Editing a nanobody against a Pseudomonas DUF1652 protein

The target was a DUF1652 domain-containing protein from Pseudomonas, or possibly one domain of it.

Target sequence: MNMKQIAGLFEDFIPSYECHASPGAQGSITLQFDSRVTSDAHFTIQGITPERLANEQRILEISQTLQDEFALVRAGLHRKPHV

Starting nanobody: QVQLVESGGGLVQAGGSLRLSCAASGSISDIEIMGWYRQAPGKERELVAAIVAIFSAQYYADSVKGRFTISRDNAKNTVYLQMNSLKPEDTAVYYCAAFDVGIDKEYWGQGTQVTVSS

Co-folded model of the target and the binder:
Amino acid sequence: MNMKQIAGLFEDFIPSYECHASPGAQGSITLQFDSRVTSDAHFTIQGITPERLANEQRILEISQTLQDEFALVRAGLHRKPHV
Amino acid sequence: QVQLVESGGGLVQAGGSLRLSCAASGSISDIEIMGWYRQAPGKERELVAAIVAIFSAQYYADSVKGRFTISRDNAKNTVYLQMNSLKPEDTAVYYCAAFDVGIDKEYWGQGTQVTVSS
Repeated sequence: MNMKQIAGLFEDFIPSYECHASPGAQGSITLQFDSRVTSDAHFTIQGITPERLANEQRILEISQTLQDEFALVRAGLHRKPHV
Repeated sequence: QVQLVESGGGLVQAGGSLRLSCAASGSISDIEIMGWYRQAPGKERELVAAIVAIFSAQYYADSVKGRFTISRDNAKNTVYLQMNSLKPEDTAVYYCAAFDVGIDKEYWGQGTQVTVSS
């Protein structure tokens, strides 16, 4: 599965984000997610082995995890120390 | 209890590089998010970069994207911020933060000064 096909599947499963897939270090894959809804939500995932992205079912499972992780980081982004 | 120990701040010329470290210890198994915040004089504290422990998804503020890189060494329970192409506007106190979502608790380091001269 090539980088364009991988990115397209991520966009299908997480339609609120653009996805760009590119080669990383040592044969890994880098994913860049940029929110289509808010201009300040950008996420990078590095070091993904190609096996983890080998088929649509694996990409779906990762997409579900990433949505949860993006939500956690965004919640933390807006936290401030208690006064 | 979680303790965060920061290091790596200092004085650097514009265009230079610094690497900040944040070593975490204590009850760290439930820390889901670690990140770096900064506060410049007269400004509010802002998030610079964050990393999620489980899948290593990384966030960067727009002002640092492409120049700063957050990373994690799980063996050392340490998070790093590599700061390249530093600008005077990056001058601030940089704070490490960790979030334990399970008990709704946040932990902060004491901060490390970064000063970028023109």

Residues are numbered sequentially along each chain, not by an antibody scheme. The site on the target combined a strand (H42 to I45), a helical surface running from I62 to L77, and nearby residues such as Q46, R52, R79 and P81. Every structure and binding outcome here was computed, and none came from experiment. Each step applied edits to the baseline, the best nanobody so far.

The first step combined I33Y in CDR1 with F55L in CDR2. I33 lay against target L72 and V73, while F55 touched target I45, R52, I62, T65, L66 and E69. Through these edits predicted affinity rose, and the pair entered the baseline. Y33 also reached target G76. L55 gave up I45 and R52 but kept the helical contacts and a backbone hydrogen bond to E69, and binder A57 gained its own. A smaller side chain may have let CDR2 settle closer, though neither edit was tested alone.

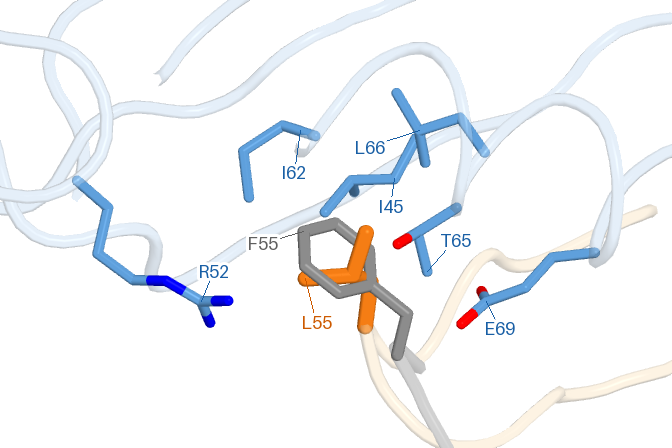
F55L near target I62, T65, L66 and E69, with the old side chain gray, the new one orange and target residues blue. Each close-up shows one of several predicted models, with close polar atoms joined by dashes; the description keeps to bonds found in a majority of the models.

Step two paired Y59S with F99Y. Binder Y59 covered target F43, V73 and L77, and F99 in CDR3 rested on target R79. The predicted verdict on binding was unfavorable, so the baseline stood. Y99 touched target L72 and L77 and hydrogen-bonded to R79. S59 bonded to the target's H42 backbone but left V73 and L77, and binder A57 lost E69. The new polar contacts probably could not repay the lost hydrophobic cover.

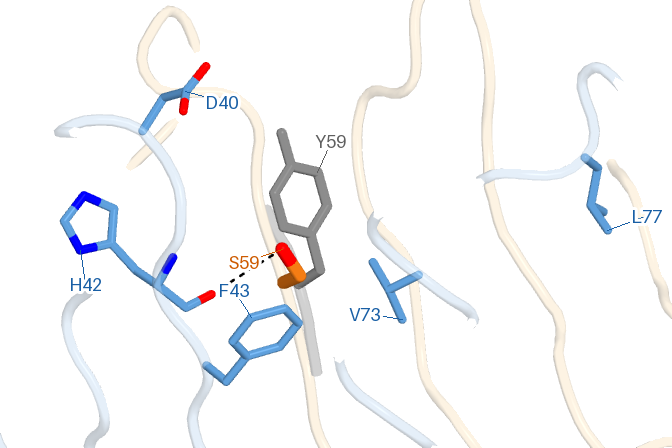
Y59S near target H42, F43, V73 and L77.

Step three tried Q58M. Binder Q58 formed a backbone-to-backbone hydrogen bond with target T44 and a hydrogen bond to Q46. Against the baseline, modelled binding was about a tie, and the edit was not kept. M58 preserved the backbone bond and leaned on Q46, apparently an even trade.

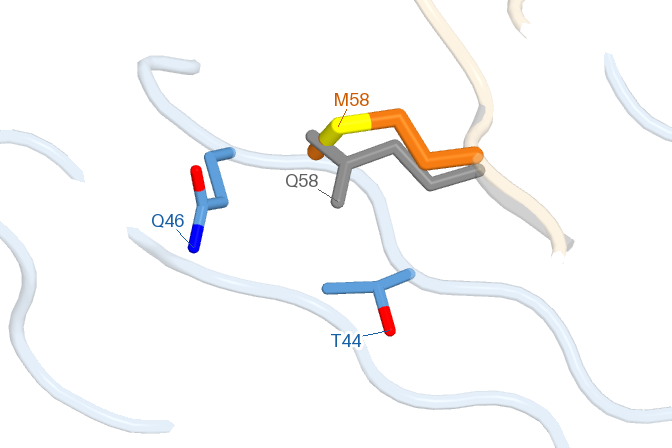
Q58M beside target T44 and Q46.

Step four made S56G and F99T. Binder S56 only grazed target T44 and E69, and F99 still lay on target R79. Predicted affinity went up, and both edits were carried forward. G56 remained at the fringe of contact, while T99 hydrogen-bonded to R79. Glycine may have eased the CDR2 turn, or a small polar group may have suited the arginine; their shares could not be separated.

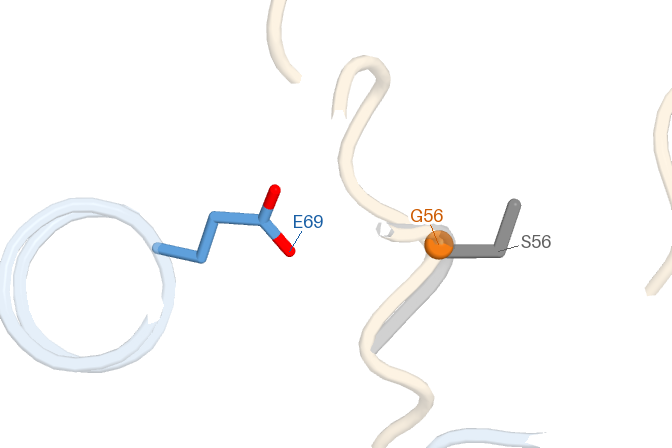
S56G near target E69.

Step five introduced V52I and I54V in CDR2. V52 touched target E69, and I54 touched target T65 and hydrogen-bonded to E69 through its backbone. With these edits expected affinity fell, and both were dropped. I52 added target V73, but V54 lost the E69 bond. That loss, or crowding by the larger isoleucine, might have been responsible.

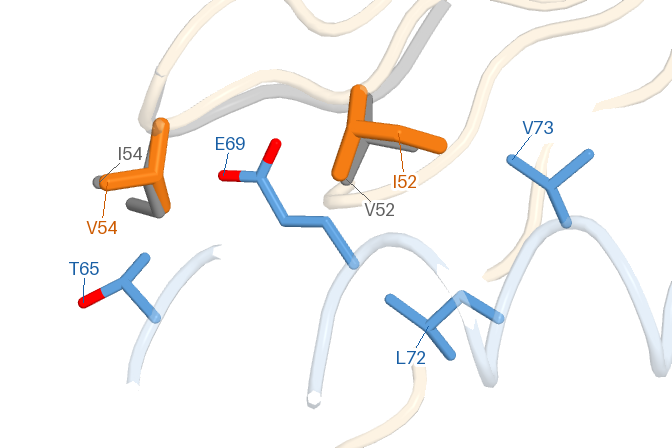
V52I and I54V with target T65, E69, L72 and V73.

Step six tested Y33H. Binder Y33 now spanned target L72, V73, G76 and R79. The computed verdict was strongly unfavorable, and tyrosine stayed. H33 merely brushed L72 and V73. Binder T99 and W108 lost target R79, and binder D62 lost target H42, although binder E44 gained a salt bridge to target K80. The smaller, more polar ring seemed unable to cover this nonpolar patch.

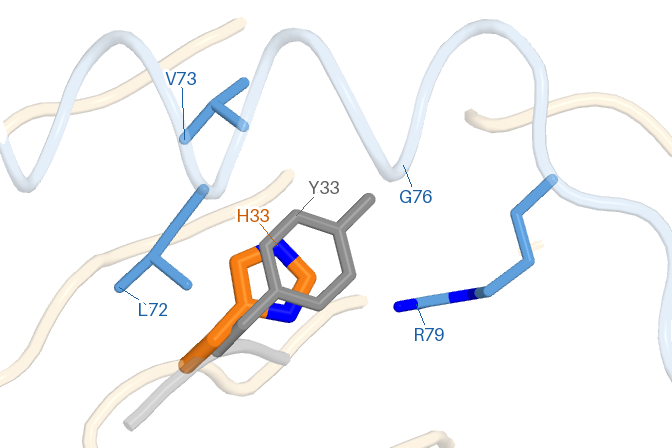
Y33H facing target L72, V73, G76 and R79.

Step seven combined A57G and Q58H. Binder A57 nestled against target I45 and E69, bonding to E69 through its backbone, while Q58 bonded to target T44 and Q46. In predicted binding the baseline held a large advantage and was retained. G57 made only glancing contact, H58 kept T44 but not Q46, and binder Y59 shifted from target F43 to H42. Since methionine had surrendered the Q46 bond harmlessly, the missing alanine methyl was the likelier cause.

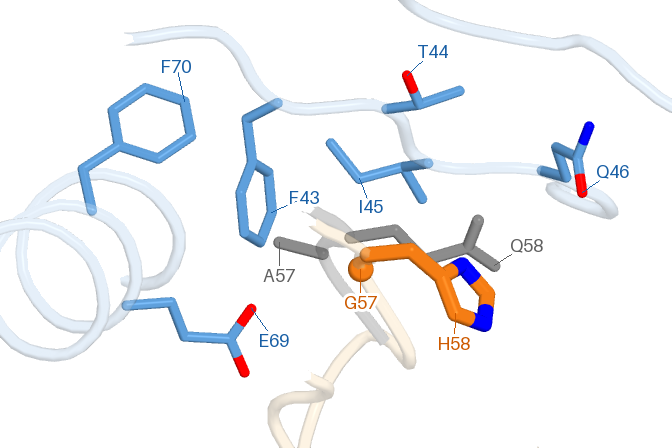
A57G and Q58H with target F43, T44, I45, Q46, E69 and F70.

Step eight made Y33V and Y59S, replacing the binder tyrosines that covered target L72, V73, G76 and R79, and F43, V73 and L77, respectively. Predicted affinity dropped sharply, and the variant was discarded. It could not be placed reliably on the target, so no new contacts could be read. Removing both rings plausibly stripped away much of the hydrophobic core.

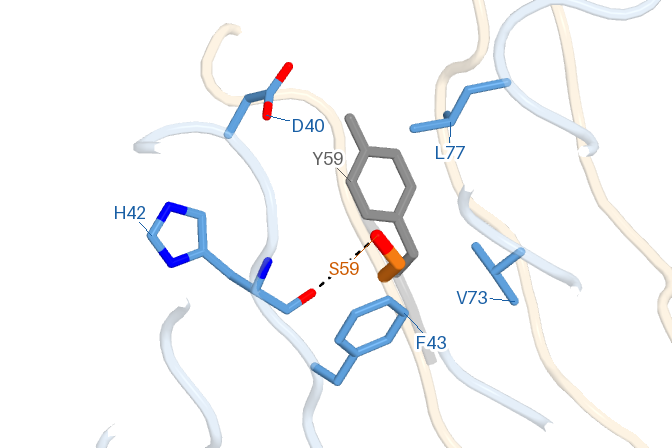
Y59S with target H42, F43, V73 and L77.

Step nine tried E106D in CDR3, where E106 lay along target R79 and formed a salt bridge with it. Under this edit modelled affinity held roughly steady, and the baseline was unchanged. D106 kept the bridge without the close packing, suggesting that side-chain length mattered little here.

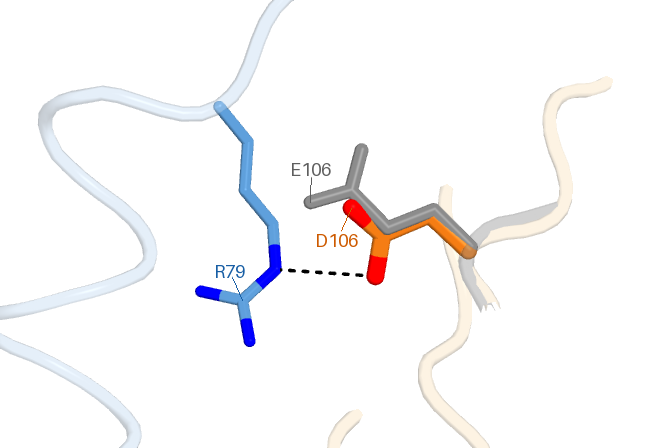
E106D beside target R79.

Step ten paired E32T with L55P. Binder E32 scarcely reached target L72, while L55 sat against target I62, T65, L66 and E69, with a backbone bond to E69. The predicted verdict was heavily unfavorable, and neither edit survived. T32 remained marginal. P55 picked up target I45 but lost I62, T65 and the bond. Proline has no backbone NH to donate, which made it the probable culprit.

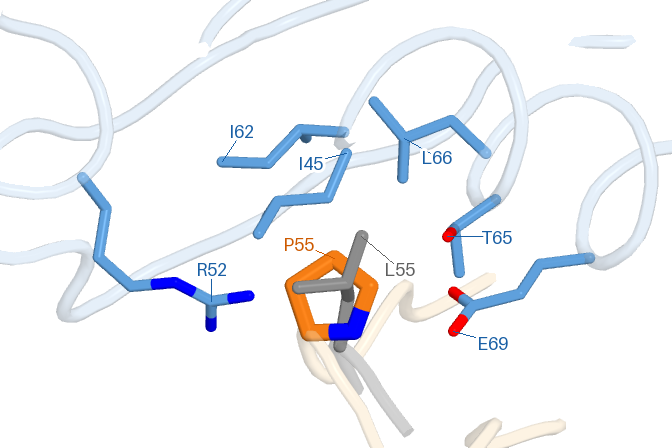
L55P among target I45, I62, T65, L66 and E69.

Step eleven introduced L55R and Q58Y, at the binder leucine on the target helix and the glutamine bonded to target T44 and Q46. Computed binding favored the baseline by a wide margin, so it stayed. The variant had no trustworthy bound structure. A charge forced against target I62 and L66 could have been costly, but the tyrosine might also have contributed.

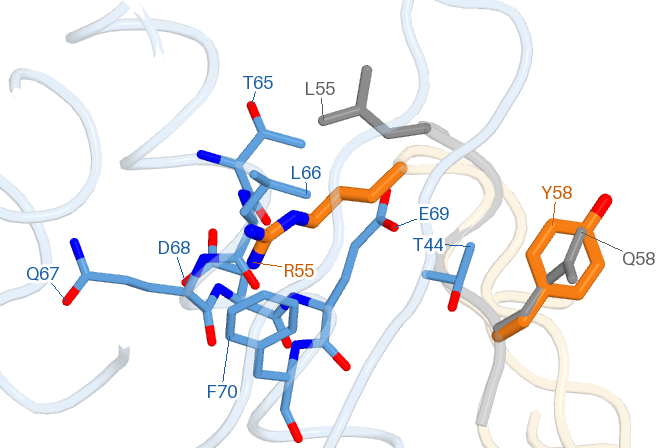
L55R and Q58Y, laid onto the baseline's pose, near target T44, T65, L66 and E69.

Step twelve made L55Y and G56A. Binder L55 held its helical contacts, and G56 skimmed target T44, I45 and E69. Predicted affinity went down, and the pair was set aside. Y55 reached target R52 and kept its backbone bond, but no longer lay against E69. A56 only brushed T44, and binder A57 lost E69 altogether. Added bulk may have displaced the loop.

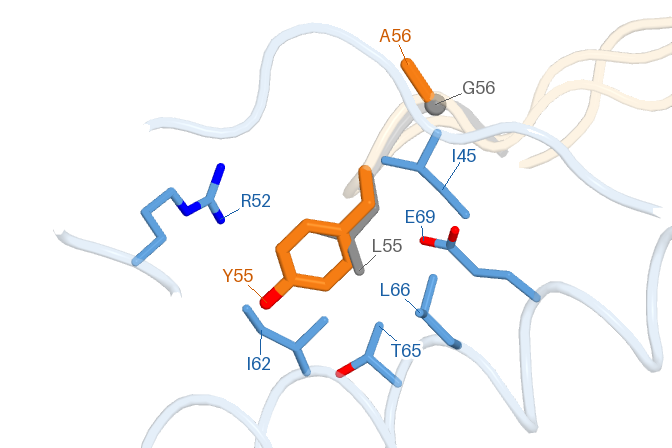
L55Y and G56A near target I45, R52, I62, T65, L66 and E69.

Step thirteen combined L55Y, at the same helical patch, with T99W, where the binder's threonine hydrogen-bonded to target R79. Through these edits expected affinity declined, leaving the baseline in place. Y55 matched leucine's contacts, though binder A57 packed less closely with target E69. W99 touched target L72, A75 and R79 but lost the hydrogen bond. Either ring could have been at fault, and touching more residues brought no evident benefit.

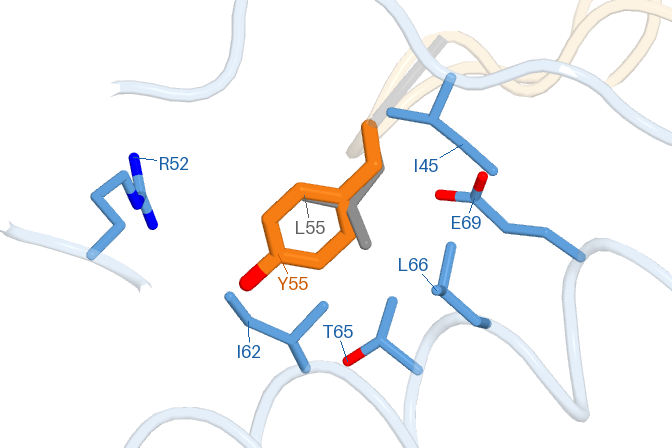
L55Y with target I62, T65, L66 and E69.

Step fourteen tested I54G. Binder I54 rested on target T65 and made a backbone bond to E69. The predicted verdict was favorable, and glycine joined the baseline. G54 itself hardly met the target, and binder L55 ceased to lie against E69. However, binder G56 gained a backbone bond to E69, V52 reached target L72, and A57 reached target F70. Glycine probably freed the loop to reseat itself, as the branched valine could not.

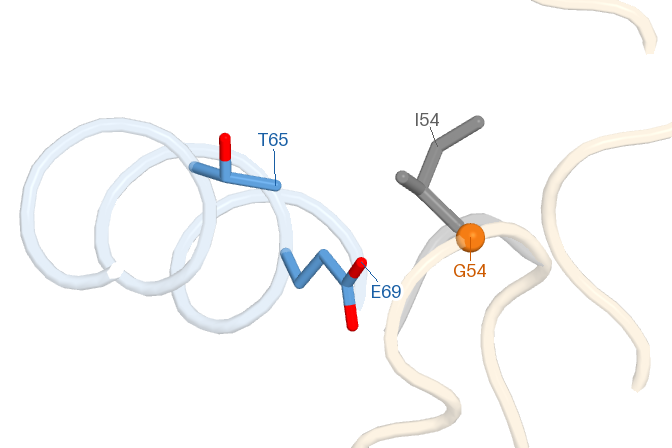
I54G near target T65 and E69.

Step fifteen tried Y33N, with binder Y33 lying across target L72, V73 and G76. In modelled binding the baseline came out far ahead and was kept. N33 hydrogen-bonded to the L72 backbone but abandoned the packing, and binder V52 lost L72. As with histidine, a smaller polar group appeared to be a poor substitute for a broad ring.

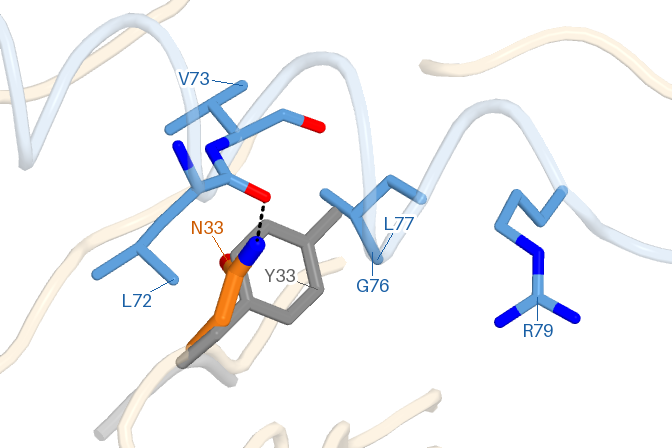
Y33N facing target L72, V73 and G76.

Step sixteen paired E32R with Q58M. Binder E32 was at the edge of contact with target L72, and Q58 bonded to target T44 and Q46. Predicted affinity went up, and both edits were adopted. R32 settled against L72, presumably through its long aliphatic stem. M58 kept the backbone bond and lay against T44 and Q46, while binder Y59 added target H42. The earlier tie for Q58M pointed toward arginine, but that test had used a different baseline.

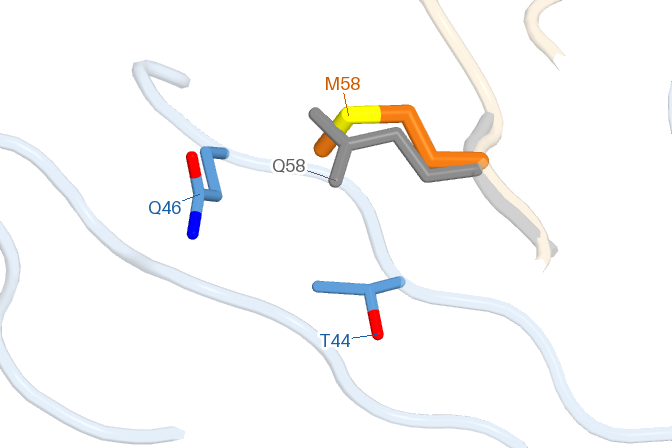
Q58M alongside target T44 and Q46.

This variant was the best overall, carrying E32R, I33Y, I54G, F55L, S56G, Q58M and F99T. Its interface was modelled with confidence, and it was predicted to bind far better than the starting nanobody.

Final nanobody: QVQLVESGGGLVQAGGSLRLSCAASGSISDIRYMGWYRQAPGKERELVAAIVAGLGAMYYADSVKGRFTISRDNAKNTVYLQMNSLKPEDTAVYYCAATDVGIDKEYWGQGTQVTVSS

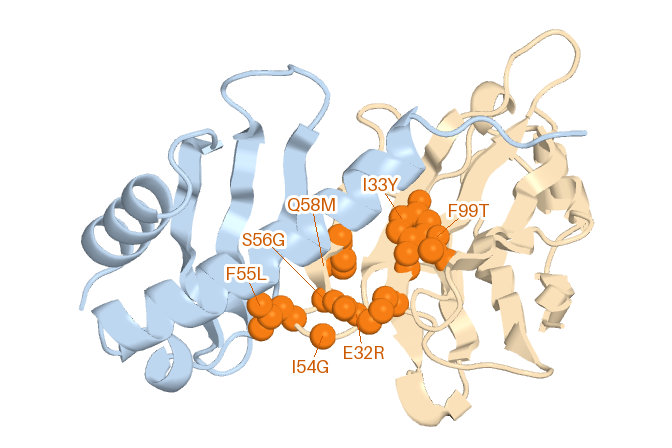
The final complex, with the target pale blue, the binder pale orange and side chains that differ from the start as orange spheres.

For this target, the predictions favor broad aromatic cover of the hydrophobic surface: tyrosine at binder position 33 over target L72, V73 and G76, and at 59 over target F43, V73 and L77. In CDR2 they favor leucine at 55 against target I62, T65 and L66, glycines at 54 and 56, and alanine at 57, an arrangement that offers backbone hydrogen bonds to target E69. Binder position 58 pairs its backbone with target T44 and accepts glutamine or methionine. At the rim, the favored designs had arginine at 32, threonine at 99 and an acid at 106 facing target R79. The predictions argue most clearly against smaller polar residues at 33. On the evidence of paired edits, they also discourage shrinking 57 or 59, large rings at 99, and proline, arginine or aromatic side chains at 55.